# Recognizing a Tyrosine and Its Neighbors on a WSC Domain

A tyrosine on a surface loop marks this site on a WSC domain-containing protein from Sordariomycetes. A tryptophan and several charged side chains share the surface, which faces a two-helix minibinder of 63 residues. All structures and binding effects described here are model predictions, and experiments might show otherwise.

Target sequence: MGPSVSLLLQLLLFIPIVHATNATVSVYDDSKKYKYDGCYNETTQVPGSADTRALGGGIEESLPGQMTVPTCLAFCGNGNTEYRYAGLEWSRECWCAQTLSGIAEKLDDTACNYPCEGDNTTACGGSLKLTVYRVSLASGLSIPGLFTLVSTGLVMMTMML

Starting binder: QQTQAQNEANRIRAQQQVLELVKKAEEIFKNGGSFAEVKALDEKAREIEKQQRQRRRRQQQQQ

A model of the two together, with the target as the first chain:
Amino acid sequence: MGPSVSLLLQLLLFIPIVHATNATVSVYDDSKKYKYDGCYNETTQVPGSADTRALGGGIEESLPGQMTVPTCLAFCGNGNTEYRYAGLEWSRECWCAQTLSGIAEKLDDTACNYPCEGDNTTACGGSLKLTVYRVSLASGLSIPGLFTLVSTGLVMMTMML
Amino acid sequence: QQTQAQNEANRIRAQQQVLELVKKAEEIFKNGGSFAEVKALDEKAREIEKQQRQRRRRQQQQQ
């Protein structure tokens, strides 16, 4: 199965699996505040879990025709409460929460293959599946004190050597 | 008033309906089928899920 096999199948069979309206989406990962964490199952229908949501206890919104990942991340991160997790489900829903449920299981990234209704090039979860993001504290460029300490230490070392 | 056994059976039946609709929607989507049909199945599954939540809230309030 070489790199051109997918192209050959497209030419030989004309099967909609290559040119279907459901083209492969990509994971949005251009936010500085939130980092892609993974694709997770929604837990409301897991046998024995009853009502437990993967991203529960926070807020949610549905934006039919308009939902995008950046919109969801802004909704979860730019209000009065900054939520630690943001998740896209069902192409149009945004779920914000402080915790990801311990019964949620990480799936292969391709399981979250529904396009966002406001941007059909990016993944917005799936049917009972969430494309999940987590607040990134690794945006350390916004910590001037840490940068100052490192710079000061380096100069002092050089002067003493 | 329905018994607790009847309520549990109804809950399991609804859960199975949601999972079956979701499975059908996913298969149609993966096979390059109509996204309109996928959405219709997903909307039905979501409506059942909403009804399950409403029943549980009412039962908790009656306890």

Each mutant is compared with the working design, the best binder up to that point.

## Around the target's Tyr114

The swap of binder Ala25 to Leu is expected to weaken the complex greatly. Ala25, in the first helix, only grazes the target's Tyr114, and the mutant has no reliable modelled pose. There is probably too little room here for a branched side chain.

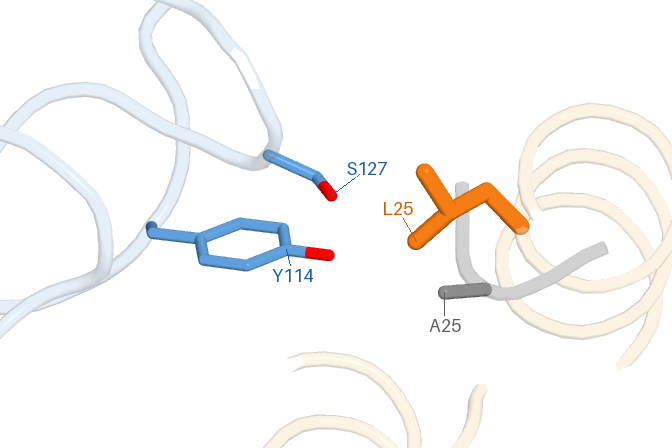
Ala25 to Leu overlaid on the earlier pose near target Tyr114 and Ser127, with the old side chain gray, the new one orange and target residues blue. The close-ups each come from a single predicted structure, whose polar contacts are dashed; the text goes by what most predictions agree on, which may be fewer bonds.

Swapped into the working design, Phe29 to Glu impairs predicted binding. The binder's phenylalanine lies against target Asn22, Asn113, Tyr114 and Pro115, while its backbone hydrogen-bonds to Asn22. With glutamate the placement becomes uncertain, plausibly because a charged chain is a poor substitute for a flat ring on this uncharged patch.

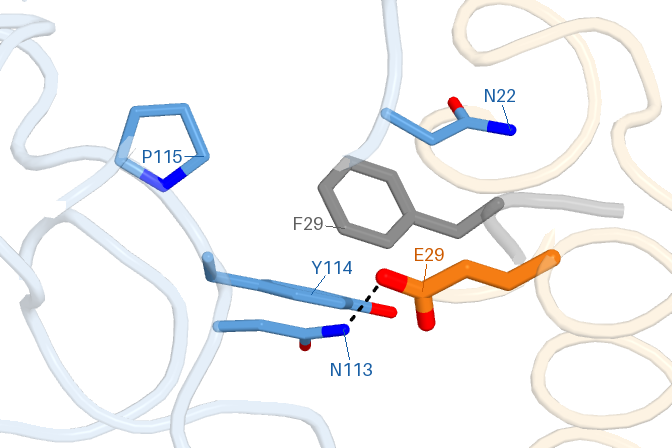
Phe29 to Glu beside target Asn22, Asn113, Tyr114 and Pro115.

If binder Asp42 is changed to Phe, the predicted verdict is severe impairment. From the second helix, Asp42 rests on target Trp90 and hydrogen-bonds to Tyr114 and Ser127. Phenylalanine cannot make these bonds and probably crowds the space, and no dependable pose emerges.

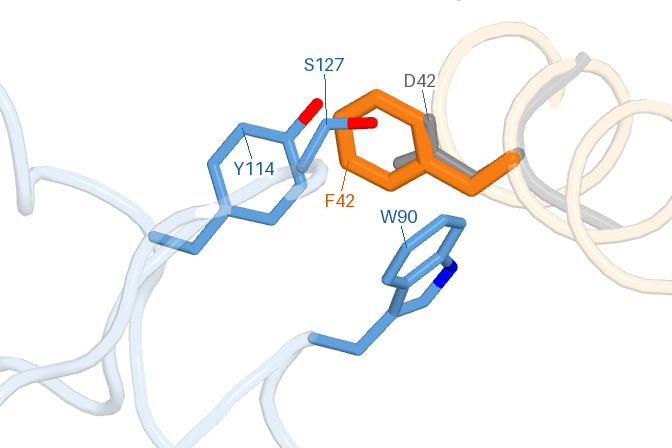
Asp42 to Phe overlaid on the earlier pose, with target Trp90, Tyr114 and Ser127.

## The charged residues of the site

Changing binder Glu26 to Gln is expected to leave the complex about as stable as before. A salt bridge with target Lys129 gives way to a hydrogen bond with the backbone of Ser127, apparently an even trade. The working design keeps Glu26.

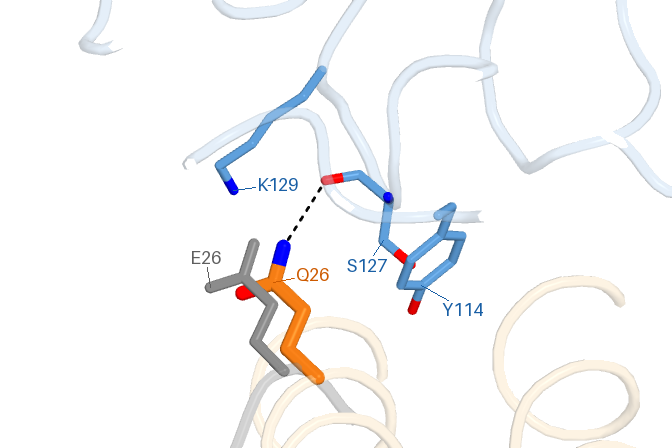
Glu26 to Gln near target Tyr114, Ser127 and Lys129.

In the binder's second helix, Arg46 to Ala reduces predicted binding. Arginine lays its long chain against target Trp90 and Glu93 and forms a salt bridge with the latter. Alanine offers neither reach nor charge, which may explain why the mutant cannot be placed with confidence.

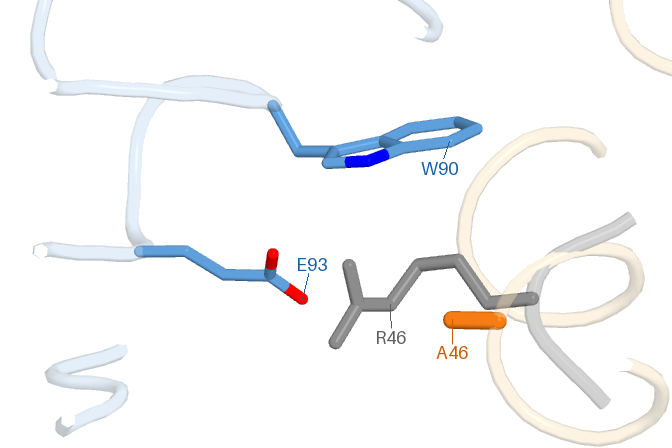
Arg46 to Ala opposite target Trp90 and Glu93.

When binder Glu43 to Ala and Glu49 to Gln are introduced together, the forecast is little change. Position 43 loses its salt bridge with target Arg92 and makes no lasting contact. Position 49 gives up a hydrogen bond to target Thr44 and a salt bridge with target Arg53, leaning on Gln45 instead. These charge pairs seem dispensable, though the swaps could offset each other. Neither is retained.

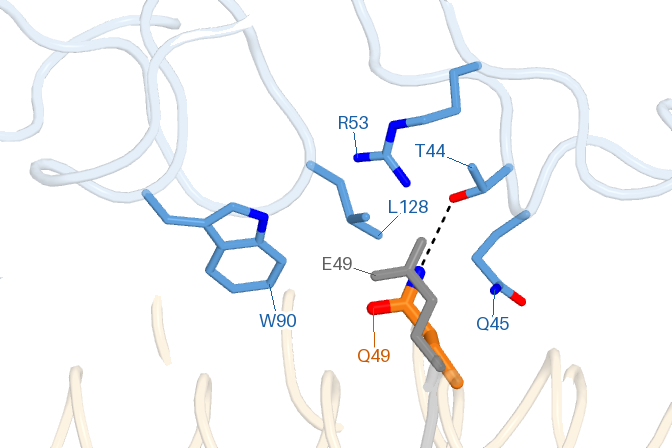
Glu49 to Gln among target Thr44, Gln45 and Arg53.

## The loop from Asn113 to Pro115

Binder Phe29 to His is expected to make little difference to the complex. Histidine still covers target Asn113 and Tyr114, and a hydrogen bond to the Asn113 backbone appears as the contacts with Asn22 and Pro115 go. A polar ring seems an adequate replacement, but Phe29 stays.

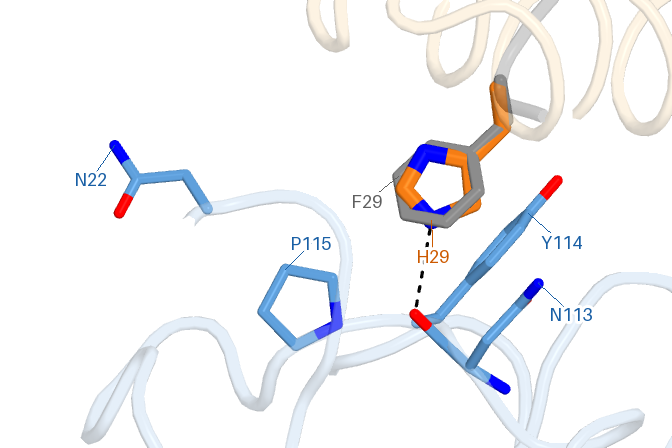
Phe29 to His beside target Asn22, Asn113, Tyr114 and Pro115.

Placed in the working design, Phe35 to Leu hardly alters predicted binding and is not adopted. Phe35, early in the second helix, touches target Tyr114 and Pro115, whereas leucine finds no stable partner. Elsewhere, binder Glu49 settles against target Gln45. The ring at position 35 appears to be optional.

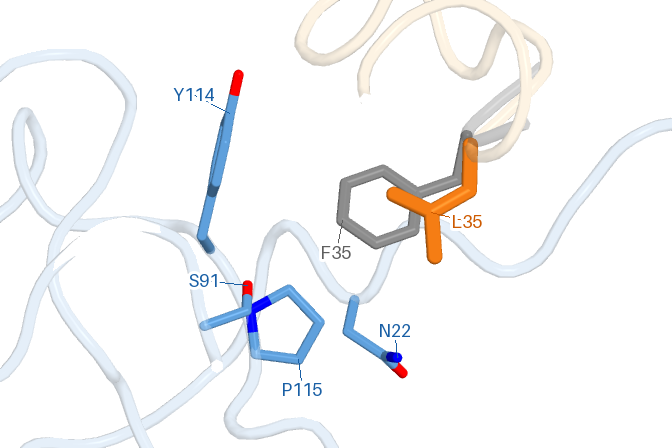
Phe35 to Leu near target Ser91, Tyr114 and Pro115.

If binder Phe29 becomes Pro, the computed result is weaker binding. No trustworthy pose replaces the arrangement against the target's Tyr114 loop. Proline lacks the aromatic face and also the backbone NH that a helix needs, so lost packing and distortion may both contribute.

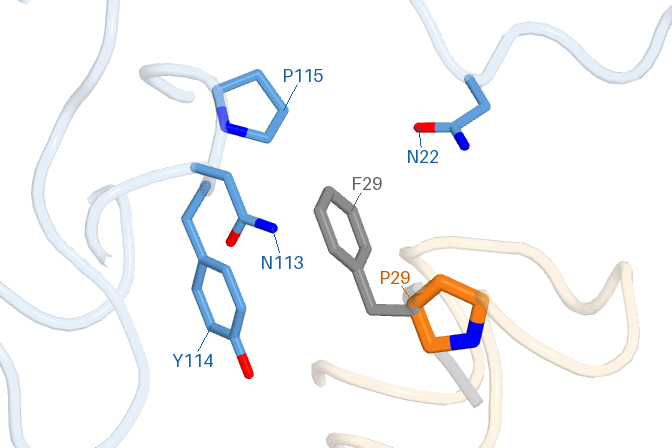
Phe29 to Pro with target Asn22, Asn113, Tyr114 and Pro115.

## Along the binder's first helix

Leu19 to Met is expected to leave the complex essentially unchanged. Either binder side chain rests against target Gln45, suggesting that this contact accepts nonpolar chains of similar size. Leu19 remains.

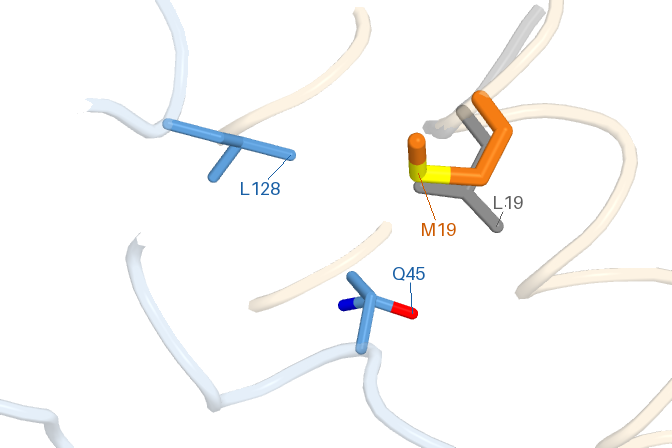
Leu19 to Met near target Gln45 and Leu128.

At the end of the same helix, Asn31 to Gly has no clear effect on predicted binding and is set aside. Neither residue engages the target consistently, so there is no contact to lose.

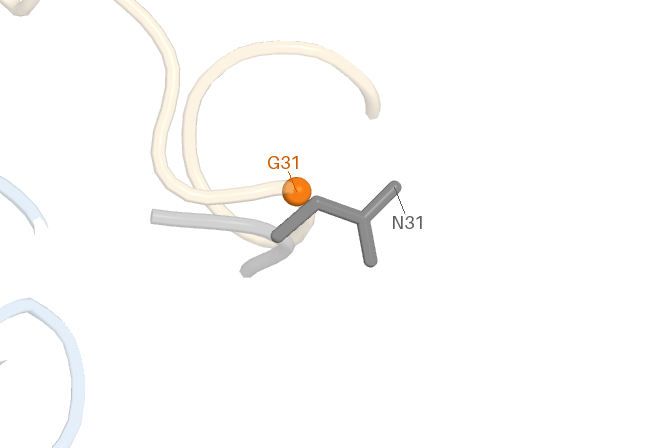
Asn31 to Gly, with no target residue close enough to be drawn.

With binder Ala25 to Lys and Glu26 to Gln combined, the prediction is much weaker binding. The light touch on target Tyr114 and the salt bridge with Lys129 give way to an unresolved pose. Since Gln26 alone is tolerated, lysine is the likely cause. Like leucine, it probably needs more room than position 25 allows.

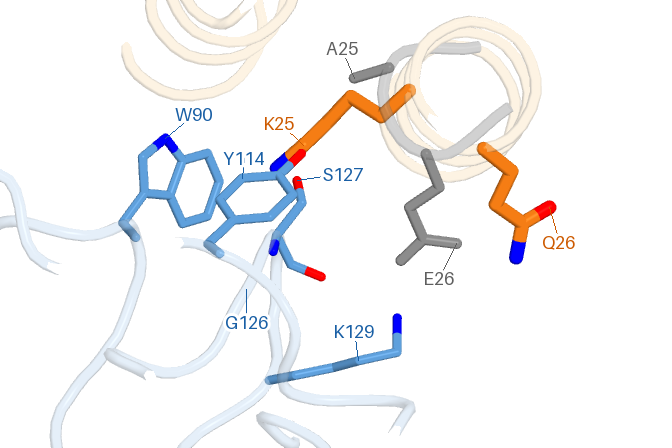
Ala25 to Lys and Glu26 to Gln overlaid on the earlier pose, with target Trp90, Tyr114, Ser127 and Lys129.

## From Tyr114 across to Trp90 and Arg92

Together, binder Phe29 to Tyr and Lys39 to Gln are expected to strengthen the complex, and this mutant becomes the working design. Tyr29 lies on target Asn113 and Tyr114 and hydrogen-bonds to the Asn113 backbone, while contacts with Asn22 and Pro115 lapse. Gln39 replaces lysine's packing and salt bridge at target Glu117 with a hydrogen bond, and removes a positive charge near target Arg92. Relief of that repulsion may help, as may the new ring, but their contributions cannot be separated.

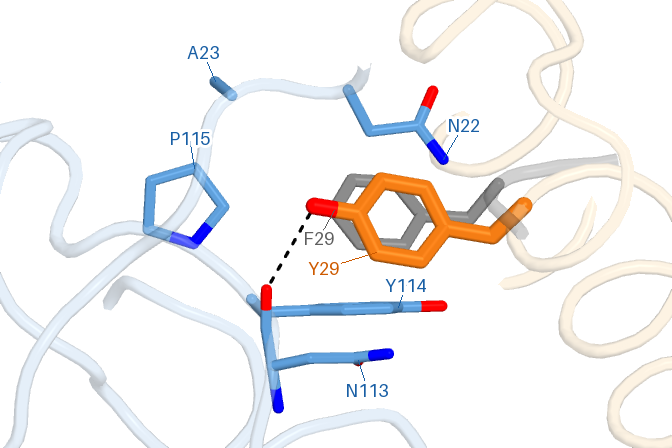
Phe29 to Tyr beside target Asn22, Asn113, Tyr114 and Pro115.

Swapped into this new working design, Arg46 to Glu sharply impairs predicted binding. Here the binder's arginine rests on target Trp90 and forms salt bridges with Glu89 and Glu93, despite lying close to the target's Arg53. Glutamate yields no credible pose. It probably turns attraction into repulsion, consistent with a greater loss than alanine causes.

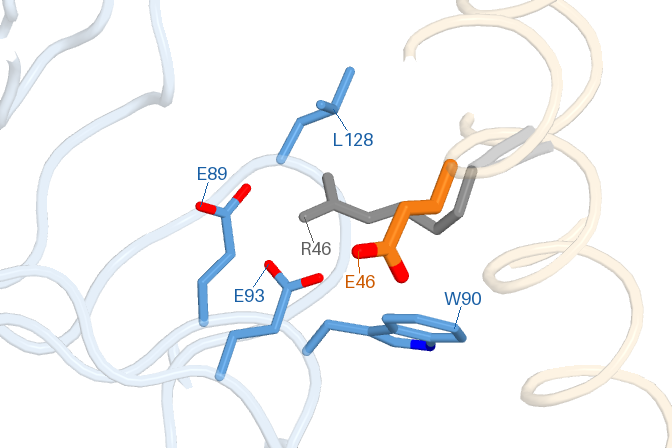
Arg46 to Glu overlaid on the earlier pose, with target Glu89, Trp90 and Glu93.

If binder Asp42 becomes Asn, the predicted verdict is improvement, and the swap is carried forward. Asparagine keeps the hydrogen bonds to target Tyr114 and Ser127 and the packing on Trp90, though not the packing on Tyr114. Unlike phenylalanine, it preserves size and polarity, and a neutral amide is probably easier to bury than a carboxylate.

The neighbors adjust too. Binder Val22 and Ala45 meet target Trp90 as Glu43 leaves it, and Tyr29 reaches Pro115. Binder Arg46 loses its bridge to target Glu89 but also escapes the target's Arg53.

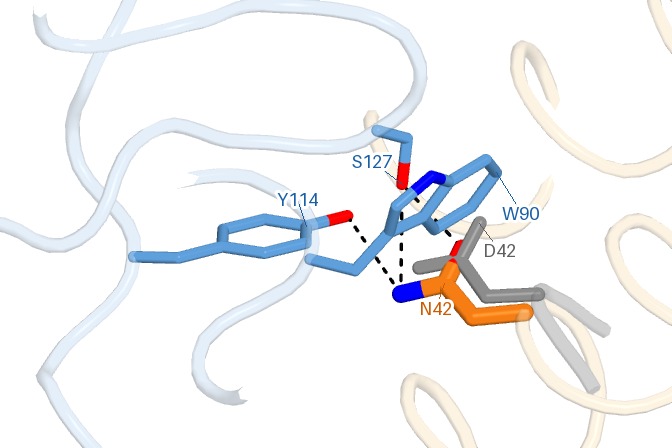
Asp42 to Asn among target Trp90, Tyr114 and Ser127.

Binder Glu43 to Met is expected to strengthen the complex and joins the working design. By this stage the glutamate scarcely reaches target Arg92, whereas methionine packs against it. An arginine's hydrocarbon stem can support nonpolar contact, which may suit a long, flexible chain that reaches where alanine does not.

Binder Phe35 also gains contact with target Ser91, and Gln39 hydrogen-bonds to the Trp90 backbone. Binder Ala45 leaves Trp90, and Arg46 moves away from the target's Arg92 and back toward its Arg53.

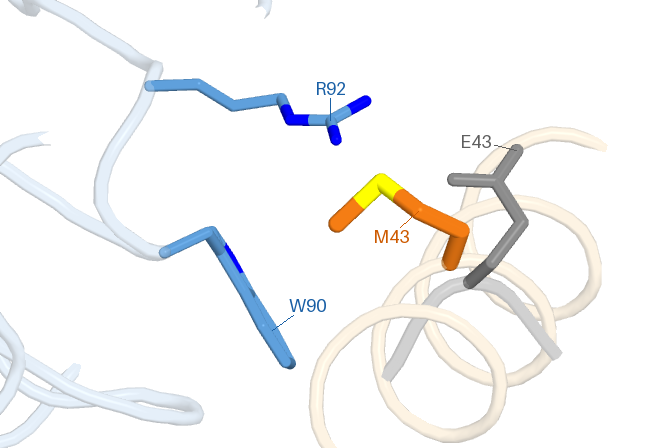
Glu43 to Met beside target Trp90 and Arg92.

## The interface as a whole

The best design carries Tyr29, Gln39, Asn42 and Met43. It is predicted to bind far better than the starting binder, and its interface is modelled with confidence.

Final binder: QQTQAQNEANRIRAQQQVLELVKKAEEIYKNGGSFAEVQALNMKAREIEKQQRQRRRRQQQQQ

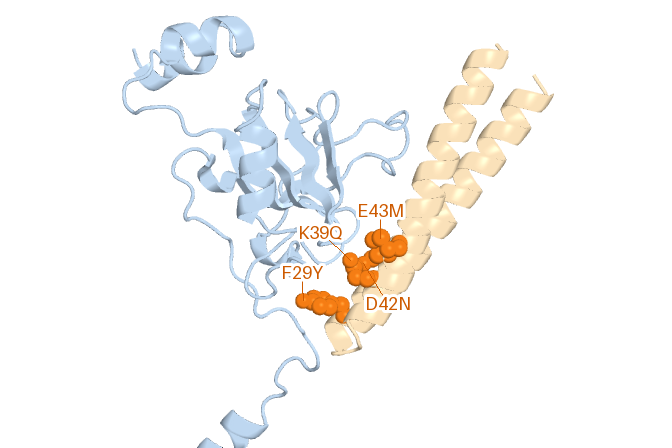
The final complex, with the target pale blue, the binder pale orange and side chains that differ from the start as orange spheres.

The predictions favor a binder that fits closely around the target's Tyr114 and Trp90. Binder position 25 does best as a small alanine, and position 29 wants an aromatic ring against the Asn113 to Pro115 loop. Position 42 prefers a compact, neutral amide that hydrogen-bonds to Tyr114 and Ser127, while position 46 calls for arginine, spanning Trp90 and pairing with Glu93. Methionine at 43 suits the target's Arg92, and glutamine at 39 is favored at least in company with Tyr29.

Binder positions 19, 26, 31, 35 and 49 appear more forgiving, within the swaps tried. The models argue against bulk at 25 or 42, glutamate or proline at 29, and removing or, especially, reversing the positive charge at 46.